# Designing a minibinder against TSSK

The target, TSSK from Mytilus coruscus (possibly a single domain of it): MNENGLMSVEATLSLFSQIVKAVEYCHSIGIAHNDIKLENVLLSNGCVKLADFGFAKSSVIVAESEEFCGTLPYAAPEVIMGMEHNTMKADMWSMGVMLYVMLFGAFPFSDSDATSMVQAQISNTLSFPENTNEMLKSLVSSMLEPFVEKRADASSVRLALSQF

The starting design, a 65-residue minibinder: MSRIKEMLIYILRGKGYSFLIDEVYRIEDDDEVFEYLANYLRERGDERSMKLLDLVYIVWEVLKQ

Predicted complex (target, then binder):
Amino acid sequence: MNENGLMSVEATLSLFSQIVKAVEYCHSIGIAHNDIKLENVLLSNGCVKLADFGFAKSSVIVAESEEFCGTLPYAAPEVIMGMEHNTMKADMWSMGVMLYVMLFGAFPFSDSDATSMVQAQISNTLSFPENTNEMLKSLVSSMLEPFVEKRADASSVRLALSQF
Amino acid sequence: MSRIKEMLIYILRGKGYSFLIDEVYRIEDDDEVFEYLANYLRERGDERSMKLLDLVYIVWEVLKQ
């Protein structure tokens, strides 16, 4: 069902659920991916695999930094700002971006530079196409939460997906 | 606590300026919090502090509405 670039919501959630389970497992053993994006999702014989662990780290907390690493449209605001941060929670922001792209074919935040990106991310301007299911909006918004402490973790997202 | 103050404290902790958090917490007025941080960082004037000042401006401008 990808002739026009978008899968059905049902197919999207099925695929996304497999990705969440993979991320949840990595997080349960103390590993963050650090470069979650659609390009790193592989389909093989009906199975979904998360690839390219080149940025993966066993450290949960990353020190404050002047340099940004990763893929800007997928990067959490705390990563772009160079803050000391929880790498597993940063993964969950990127998961929210990925789900949004899978559902709607566009990035939720698409700006030309890091400053403009952070402005968009911390503002209350996340939008959804007309007639988007409210449970989907809630799920995506729970991952695209600027405050790490309020952002959904992999386990809570997996549980929410079971409600669909 | 206001969302501006909450976000500013969050950023201060993550950028290694935790020593400012107690004073920010004591200040009740959001405009006064902003002026306190802006004045402190501008007075320091080093590259790191000026970059943080940019973030403080972003938070204040976006969330003061």
């Amino acid at each position: 069902m990808n002739e026009n670039g978008l899968m059905s919501v049902e197919a999207t959630l099925s695929l996304f659920s497999q990705i969440v389970k993979a991320v949840e497992y990595c997080h349960s053993i103390g590993i963050a991916h650090n470069d979650i994006k659609l390009e790193n999702v592989l389909l093989s014989n009906g199975c979904v695999k998360l690839a390219d662990f080149g940025f993966a780290k066993s450290s949960v907390i990353v020190a404050e930094s002047e340099e940004f690493c990763g893929t800007l449209p997928y990067a959490a605001p705390e990563v772009i700002m160079g803050m000391e941060h929880n790498t597993m929670k940063a993964d969950m922001w990127s998961m929210g971006v990925m789900l949004y792209v899978m559902l709607f074919g566009a990035f939720p935040f698409s700006d030309s530079d890091a400053t403009s990106m952070v402005q968009a991310q911390i503002s209350n301007t996340l939008s959804f196409p007309e007639n988007t299911n409210e449970m989907l909006k809630s799920l995506v918004s729970s991952m695209l939460e600027p405050f790490v402490e309020k952002r959904a973790d992999a386990s809570s997202v997996r549980l929410a997906l079971s409600q669909f | 606590m206001s969302r501006i103050k909450e976000m500013l404290i969050y950023i201060l902790r993550g950028k290694g300026y935790s020593f400012l958090i107690d004073e920010v917490y004591r200040i009740e007025d959001d405009d006064e919090v902003f002026e306190y941080l802006a004045n402190y960082l501008r007075e320091r004037g080093d590259e790191r502090s000026m970059k943080l000042l940019d973030l403080v401006y972003i938070v204040w401008e976006v969330l003061k509405q």

The site combines target loops, including E64–E66, G82–E84 and P146–F147, with helical residues such as M81, T115, Q119, I122, V148 and K150. The binder meets it with helices 1 and 4. All structures and outcomes here are computed, with each model judged at its interface, and none is measured.

Each candidate changes the best design so far and is compared with it.

## Helix 1 and the target's loops

What happens with I11H?

Prediction: The change is predicted to weaken binding. Binder I11 rests against target M81, a greasy partner that probably suits polar histidine less well. The variant has no reliable placement, so its contacts are unknown.

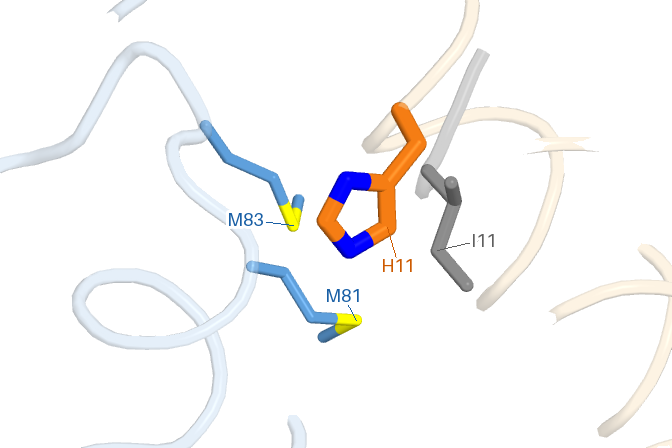
I11H overlaid on the earlier pose, with the old side chain gray, the new one orange, and target M81 and M83 blue. The close-ups each come from a single predicted structure, whose polar contacts are dashed; the text goes by what most predictions agree on, which may be fewer bonds.

How do Y10R, G14R and R48E fare together?

Prediction: They are expected to destabilize the complex, and the pose becomes uncertain. Binder Y10 lies against target M83, F147 and V148, G14 makes a backbone hydrogen bond with target E84, and R48 pairs with target E64. Reversing that charge could cause repulsion, but no single change can be blamed.

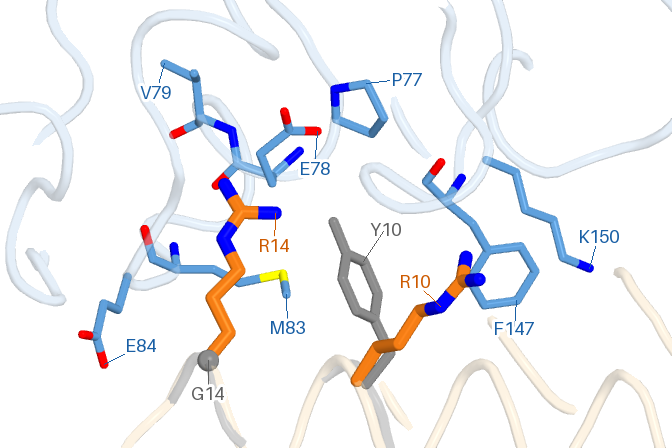
Y10R and G14R overlaid on the earlier pose, near target M83, E84 and F147.

What about G14R alone?

Prediction: Modelled binding weakens, again without a dependable pose. Binder G14 brings its backbone up to that of target E84, an approach that may leave little room for a long side chain.

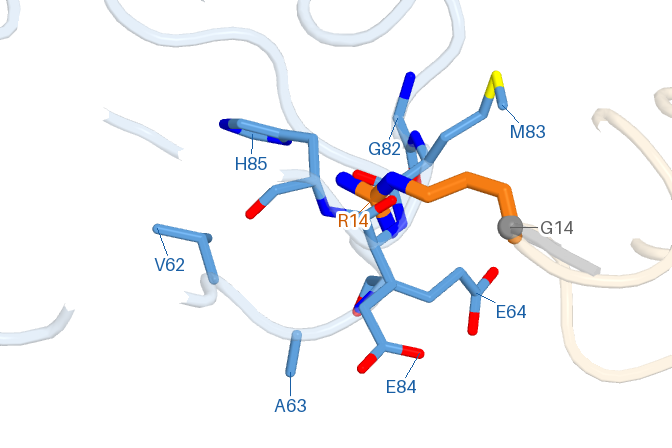
G14R overlaid on the earlier pose, near target M83, E84 and H85.

What do R3E, Y10K and K15G do?

Prediction: A less stable complex is predicted, with no trustworthy geometry. Binder R3 only grazes target P146 and F147, but the other changes remove the Y10 ring and the K15 side chain, which forms a salt bridge with target E64 and touches M83. Either loss could matter.

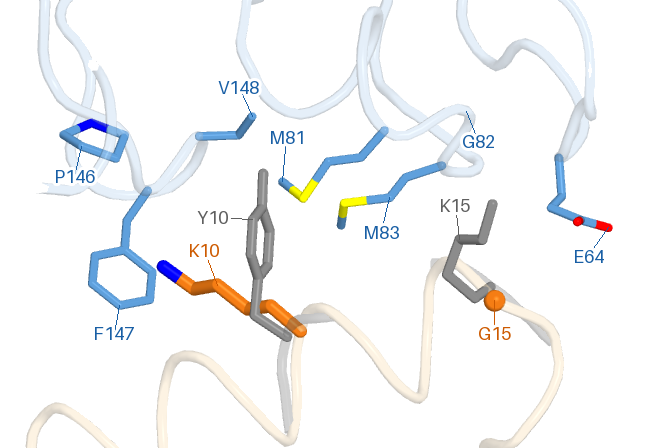
Y10K and K15G overlaid on the earlier pose, near target E64, M83 and F147.

How does M7V compare?

Prediction: It is predicted to weaken binding. Binder M7 reaches both I122 and F147 on the target. Short, branched valine may not span them, though the model is too uncertain to show this.

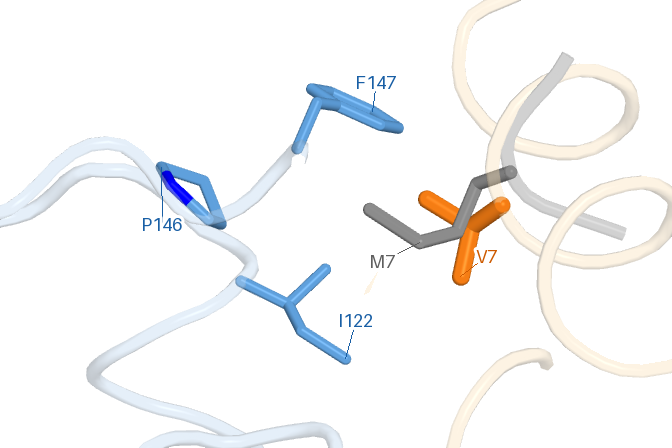
M7V with target I122, P146 and F147.

What is the effect of L8F?

Prediction: The computed complex is destabilized, and its pose is unreliable. Binder L8 has no consistent contact with the target, so contacts do not explain this. The larger ring might disturb the binder's own fold.

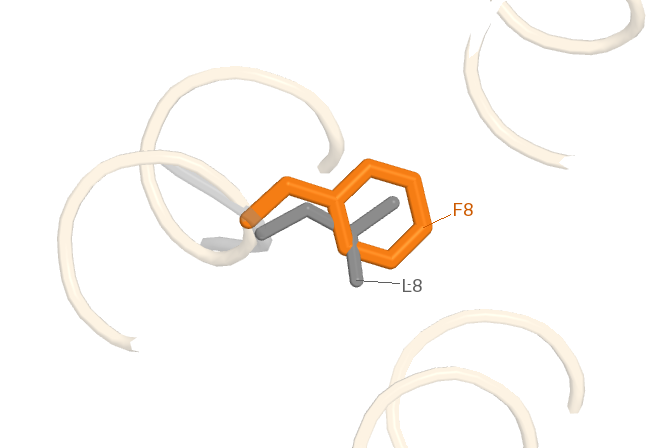
L8F, with no target residue near enough to draw.

What does Y10Q do?

Prediction: It is predicted to strengthen binding greatly, and is carried forward. Binder Y10 lies against target M83, F147 and V148 and hydrogen-bonds to the V148 backbone. Glutamine gives up the M83 and F147 packing but keeps V148 and bonds to the backbones of both P146 and V148. Binder M7 also gains contact with target P146. The amide seems to match this exposed backbone better than a bulky ring does.

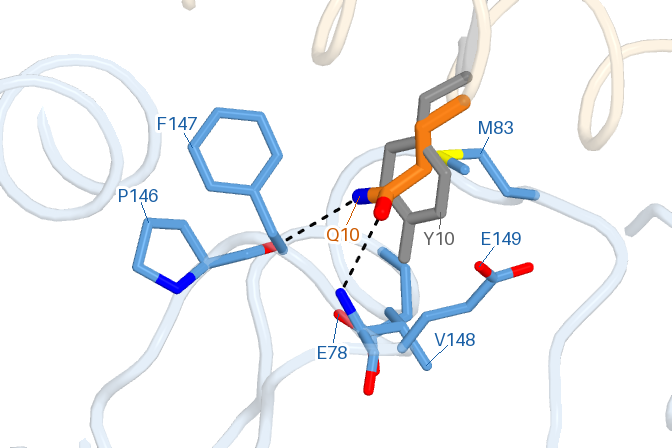
Y10Q with target M83, P146, F147 and V148.

How do E6D, Q10N and K15L fare?

Prediction: Much weaker binding is predicted, and the binder cannot be placed with confidence. Binder E6 pairs with target K150, Q10 bonds to the target backbone, and K15 pairs with target E64. Shortening the first two and making the third nonpolar threatens all these links, though their separate effects are unknown.

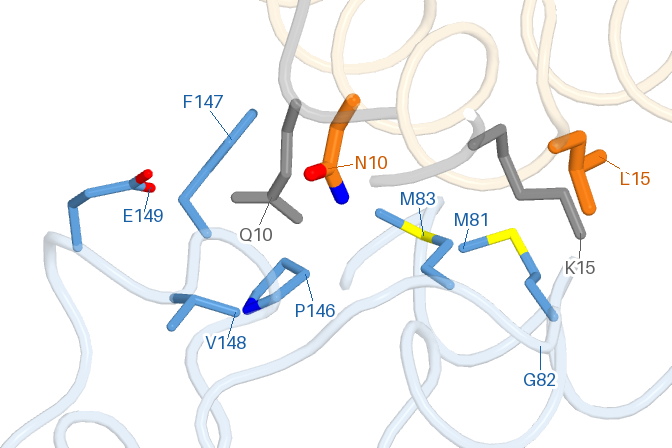
Q10N and K15L with target M81, M83, P146 and V148.

## Helix 4 and the helix 1 positions across the site

What happens with V62A?

Prediction: The change is expected to stabilize the complex, and is kept. Binder position 62 touches target Q119, I122 and S123 both before and after, so the contacts offer no clear explanation. Alanine favors helices and may sit more comfortably against the target's helix.

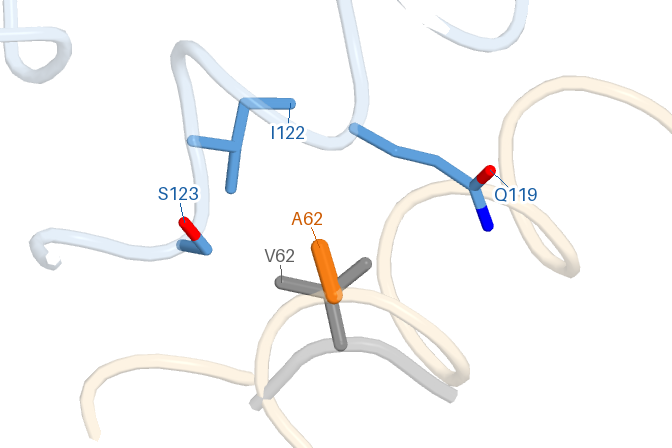
V62A with target Q119, I122 and S123.

What do I11V, A38V and K51R do together?

Prediction: They are predicted to strengthen binding, and all three are carried forward. Binder V11 keeps target M81 but loses the M83 contact that I11 has in the best design so far. Binder R51 retains the salt bridge with target E66 and adds packing against it. Position 38, in binder helix 3, stays off the interface. The credit cannot be divided among them.

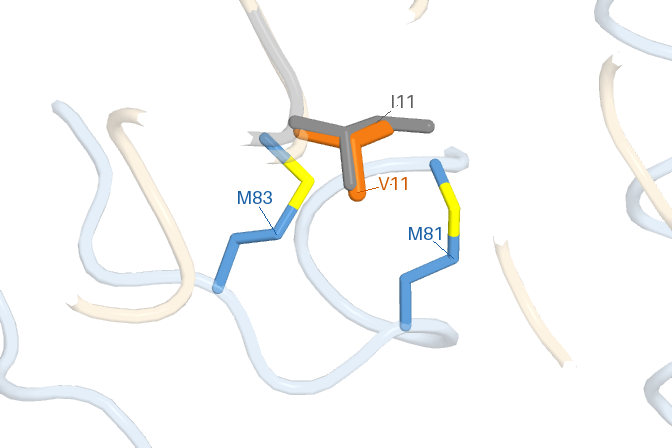
I11V with target M81 and M83.

How do E6D, M7L and R48K compare?

Prediction: Together they destabilize the modelled complex. Binder D6 keeps target F147 but loses the K150 salt bridge, L7 keeps P146 and F147 but loses I122, and K48 still pairs with E64. Binder R3 trades its contacts with target F147 and the I122 backbone for a salt bridge with E145, while Q10 gains F147. Reduced reach at positions 6 and 7 is a plausible cause.

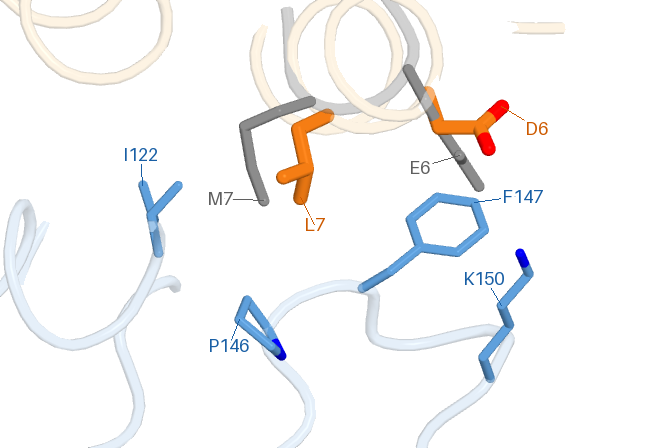
M7L and E6D with target I122, P146, F147 and K150.

What about R48A, L55S and Q65N?

Prediction: Computed binding is essentially unchanged, and the changes are not kept. Binder positions 48 and 51 lose their salt bridges with target E64 and E66, S55 hardly reaches target M81, and position 65 remains out of contact. Binder K15 loses its bond to the target G82 backbone, while V11 gains target M83. These helix 4 salt bridges appear dispensable here.

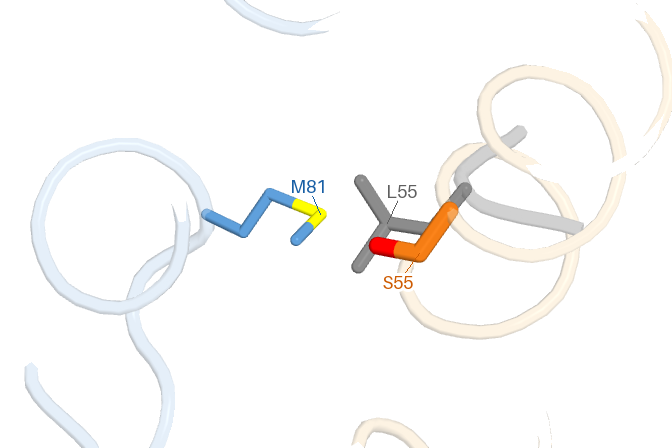
L55S with target M81.

What is the effect of A62Q?

Prediction: Weaker binding is expected. Glutamine still touches target Q119 and I122, but binder R3 and M7 lose their contacts with target I122, and K15 loses its bond to the G82 backbone. A larger residue here may nudge the whole binder out of position.

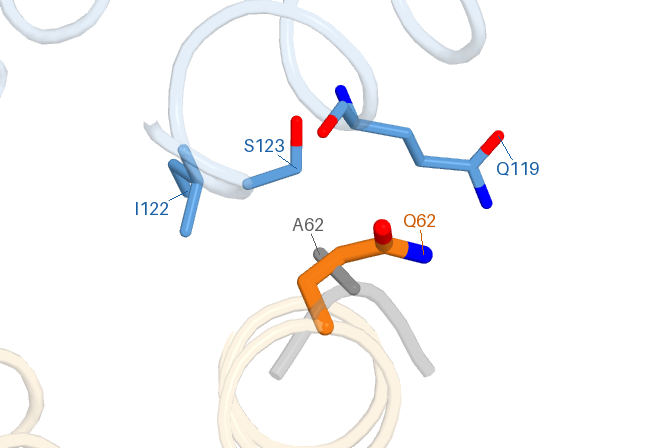
A62Q with target Q119, I122 and S123.

What does L55S do alone?

Prediction: It leaves predicted stability about the same, and is not kept. Binder L55 rests on target M81, which serine only brushes. Binder K15 also loses its bond to target G82, and I58 its contact with target Q119. The leucine's packing apparently contributes little.

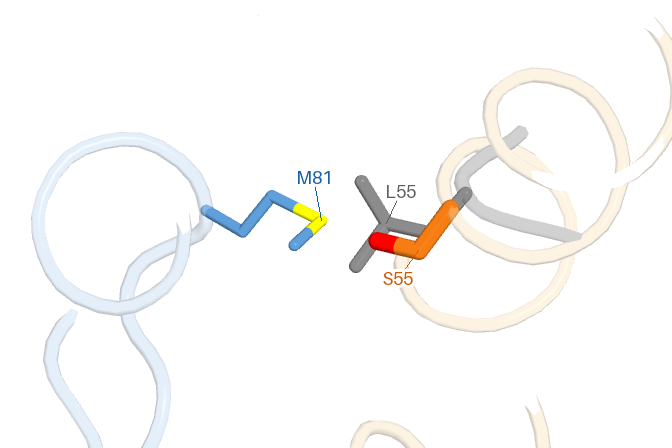
L55S on its own, with target M81.

## Around the interface and beside target E84

How does M1P fare?

Prediction: No real shift in binding is predicted, so M1 stays. Neither residue makes lasting contact with the target from the binder's N-terminal loop.

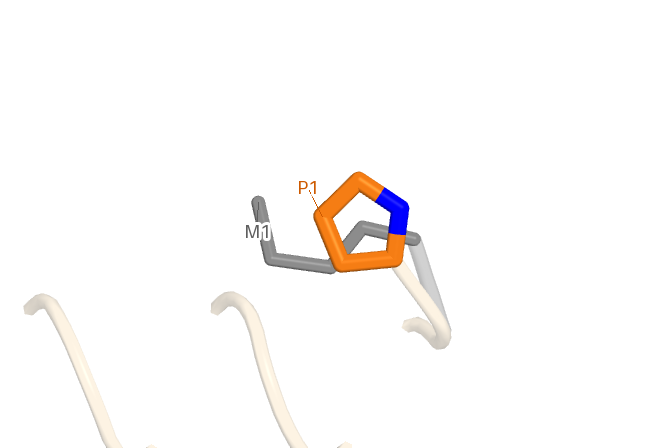
M1P, with no target residue within drawing range.

What happens with G14M?

Prediction: It is predicted to destabilize the complex greatly. Methionine keeps the backbone bond with target E84 and adds packing against E78, M83, H85 and V148. However, binder K15 loses its packing and salt bridge with target E64, and V11 shifts from target M81 to M83. As with arginine, bulk here seems to interfere with the seating of helix 1.

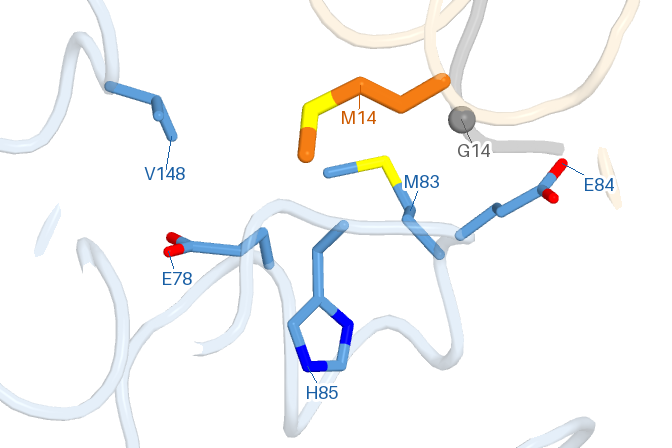
G14M with target E78, M83, E84, H85 and V148.

What about Y57E?

Prediction: Modelled binding holds roughly steady, and Y57 stays. Although this position is in binder helix 4, neither tyrosine nor glutamate engages the target consistently.

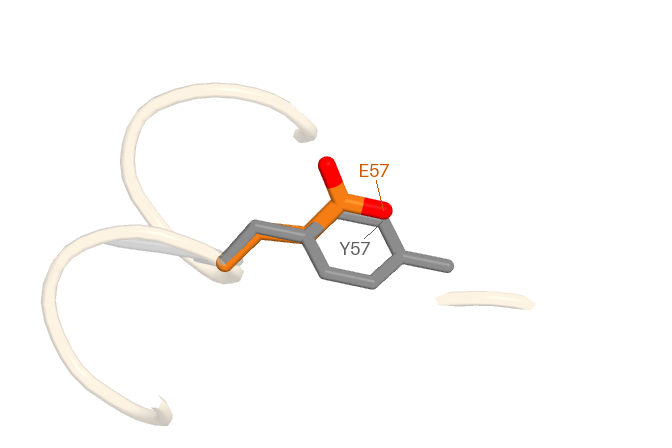
Y57E, with no target residue close enough to show.

How does V33I compare?

Prediction: The complex is expected to be about as stable, and the change is not kept. This conservative swap in binder helix 3 makes no regular contact with the target before or after.

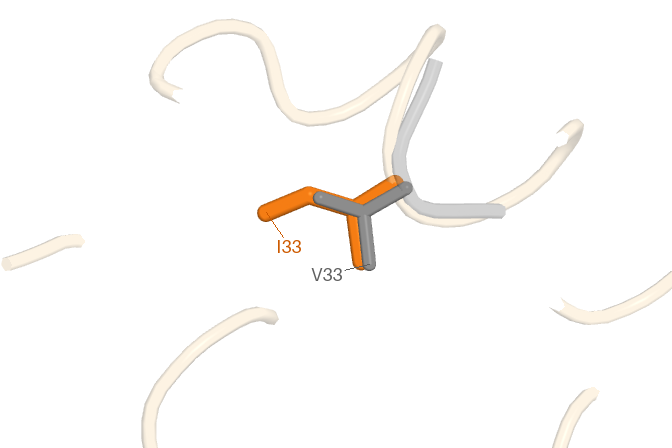
V33I, with no target residue nearby to draw.

## The whole interface

The best design overall carries Y10Q, I11V, A38V, K51R and V62A: MSRIKEMLIQVLRGKGYSFLIDEVYRIEDDDEVFEYLVNYLRERGDERSMRLLDLVYIVWEALKQ

It is predicted to bind much more strongly than the starting design, and its interface is modelled with confidence.

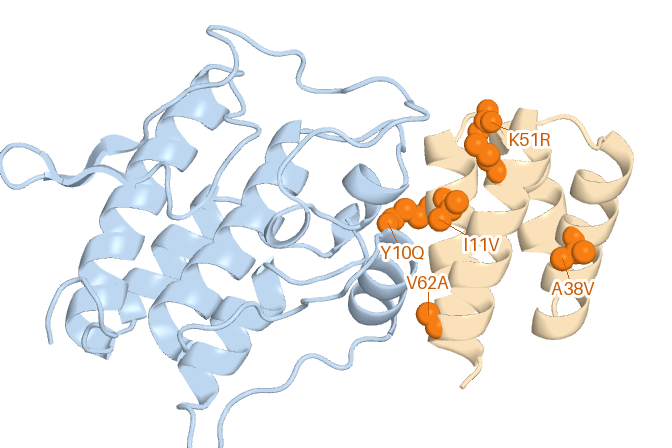
The final complex, with the target pale blue, the binder pale orange and the changed side chains as orange spheres.

What does this target want from a binder?

The predictions favor a closely seated helix 1. Glutamine at binder position 10, bonding to the backbones of target P146 and V148, gives the largest gain. Methionine at 7 spans target I122, P146 and F147, glycine at 14 allows a backbone bond with target E84, and an aliphatic residue at 11 covers target M81. Binder E6 and K15 pair with target K150 and E64, though they are only ever changed alongside other positions.

On helix 4, the predictions favor small alanine at 62, against target Q119 and I122, with binder I58 and V59 packing nearby. Binder R48, R51 and L55 touch the target, but their contacts appear less important.

The models argue against long side chains at binder positions 14 and 62, histidine at 11, valine at 7 and phenylalanine at 8. Extra contacts at one position are not favored when they come at the cost of those around it.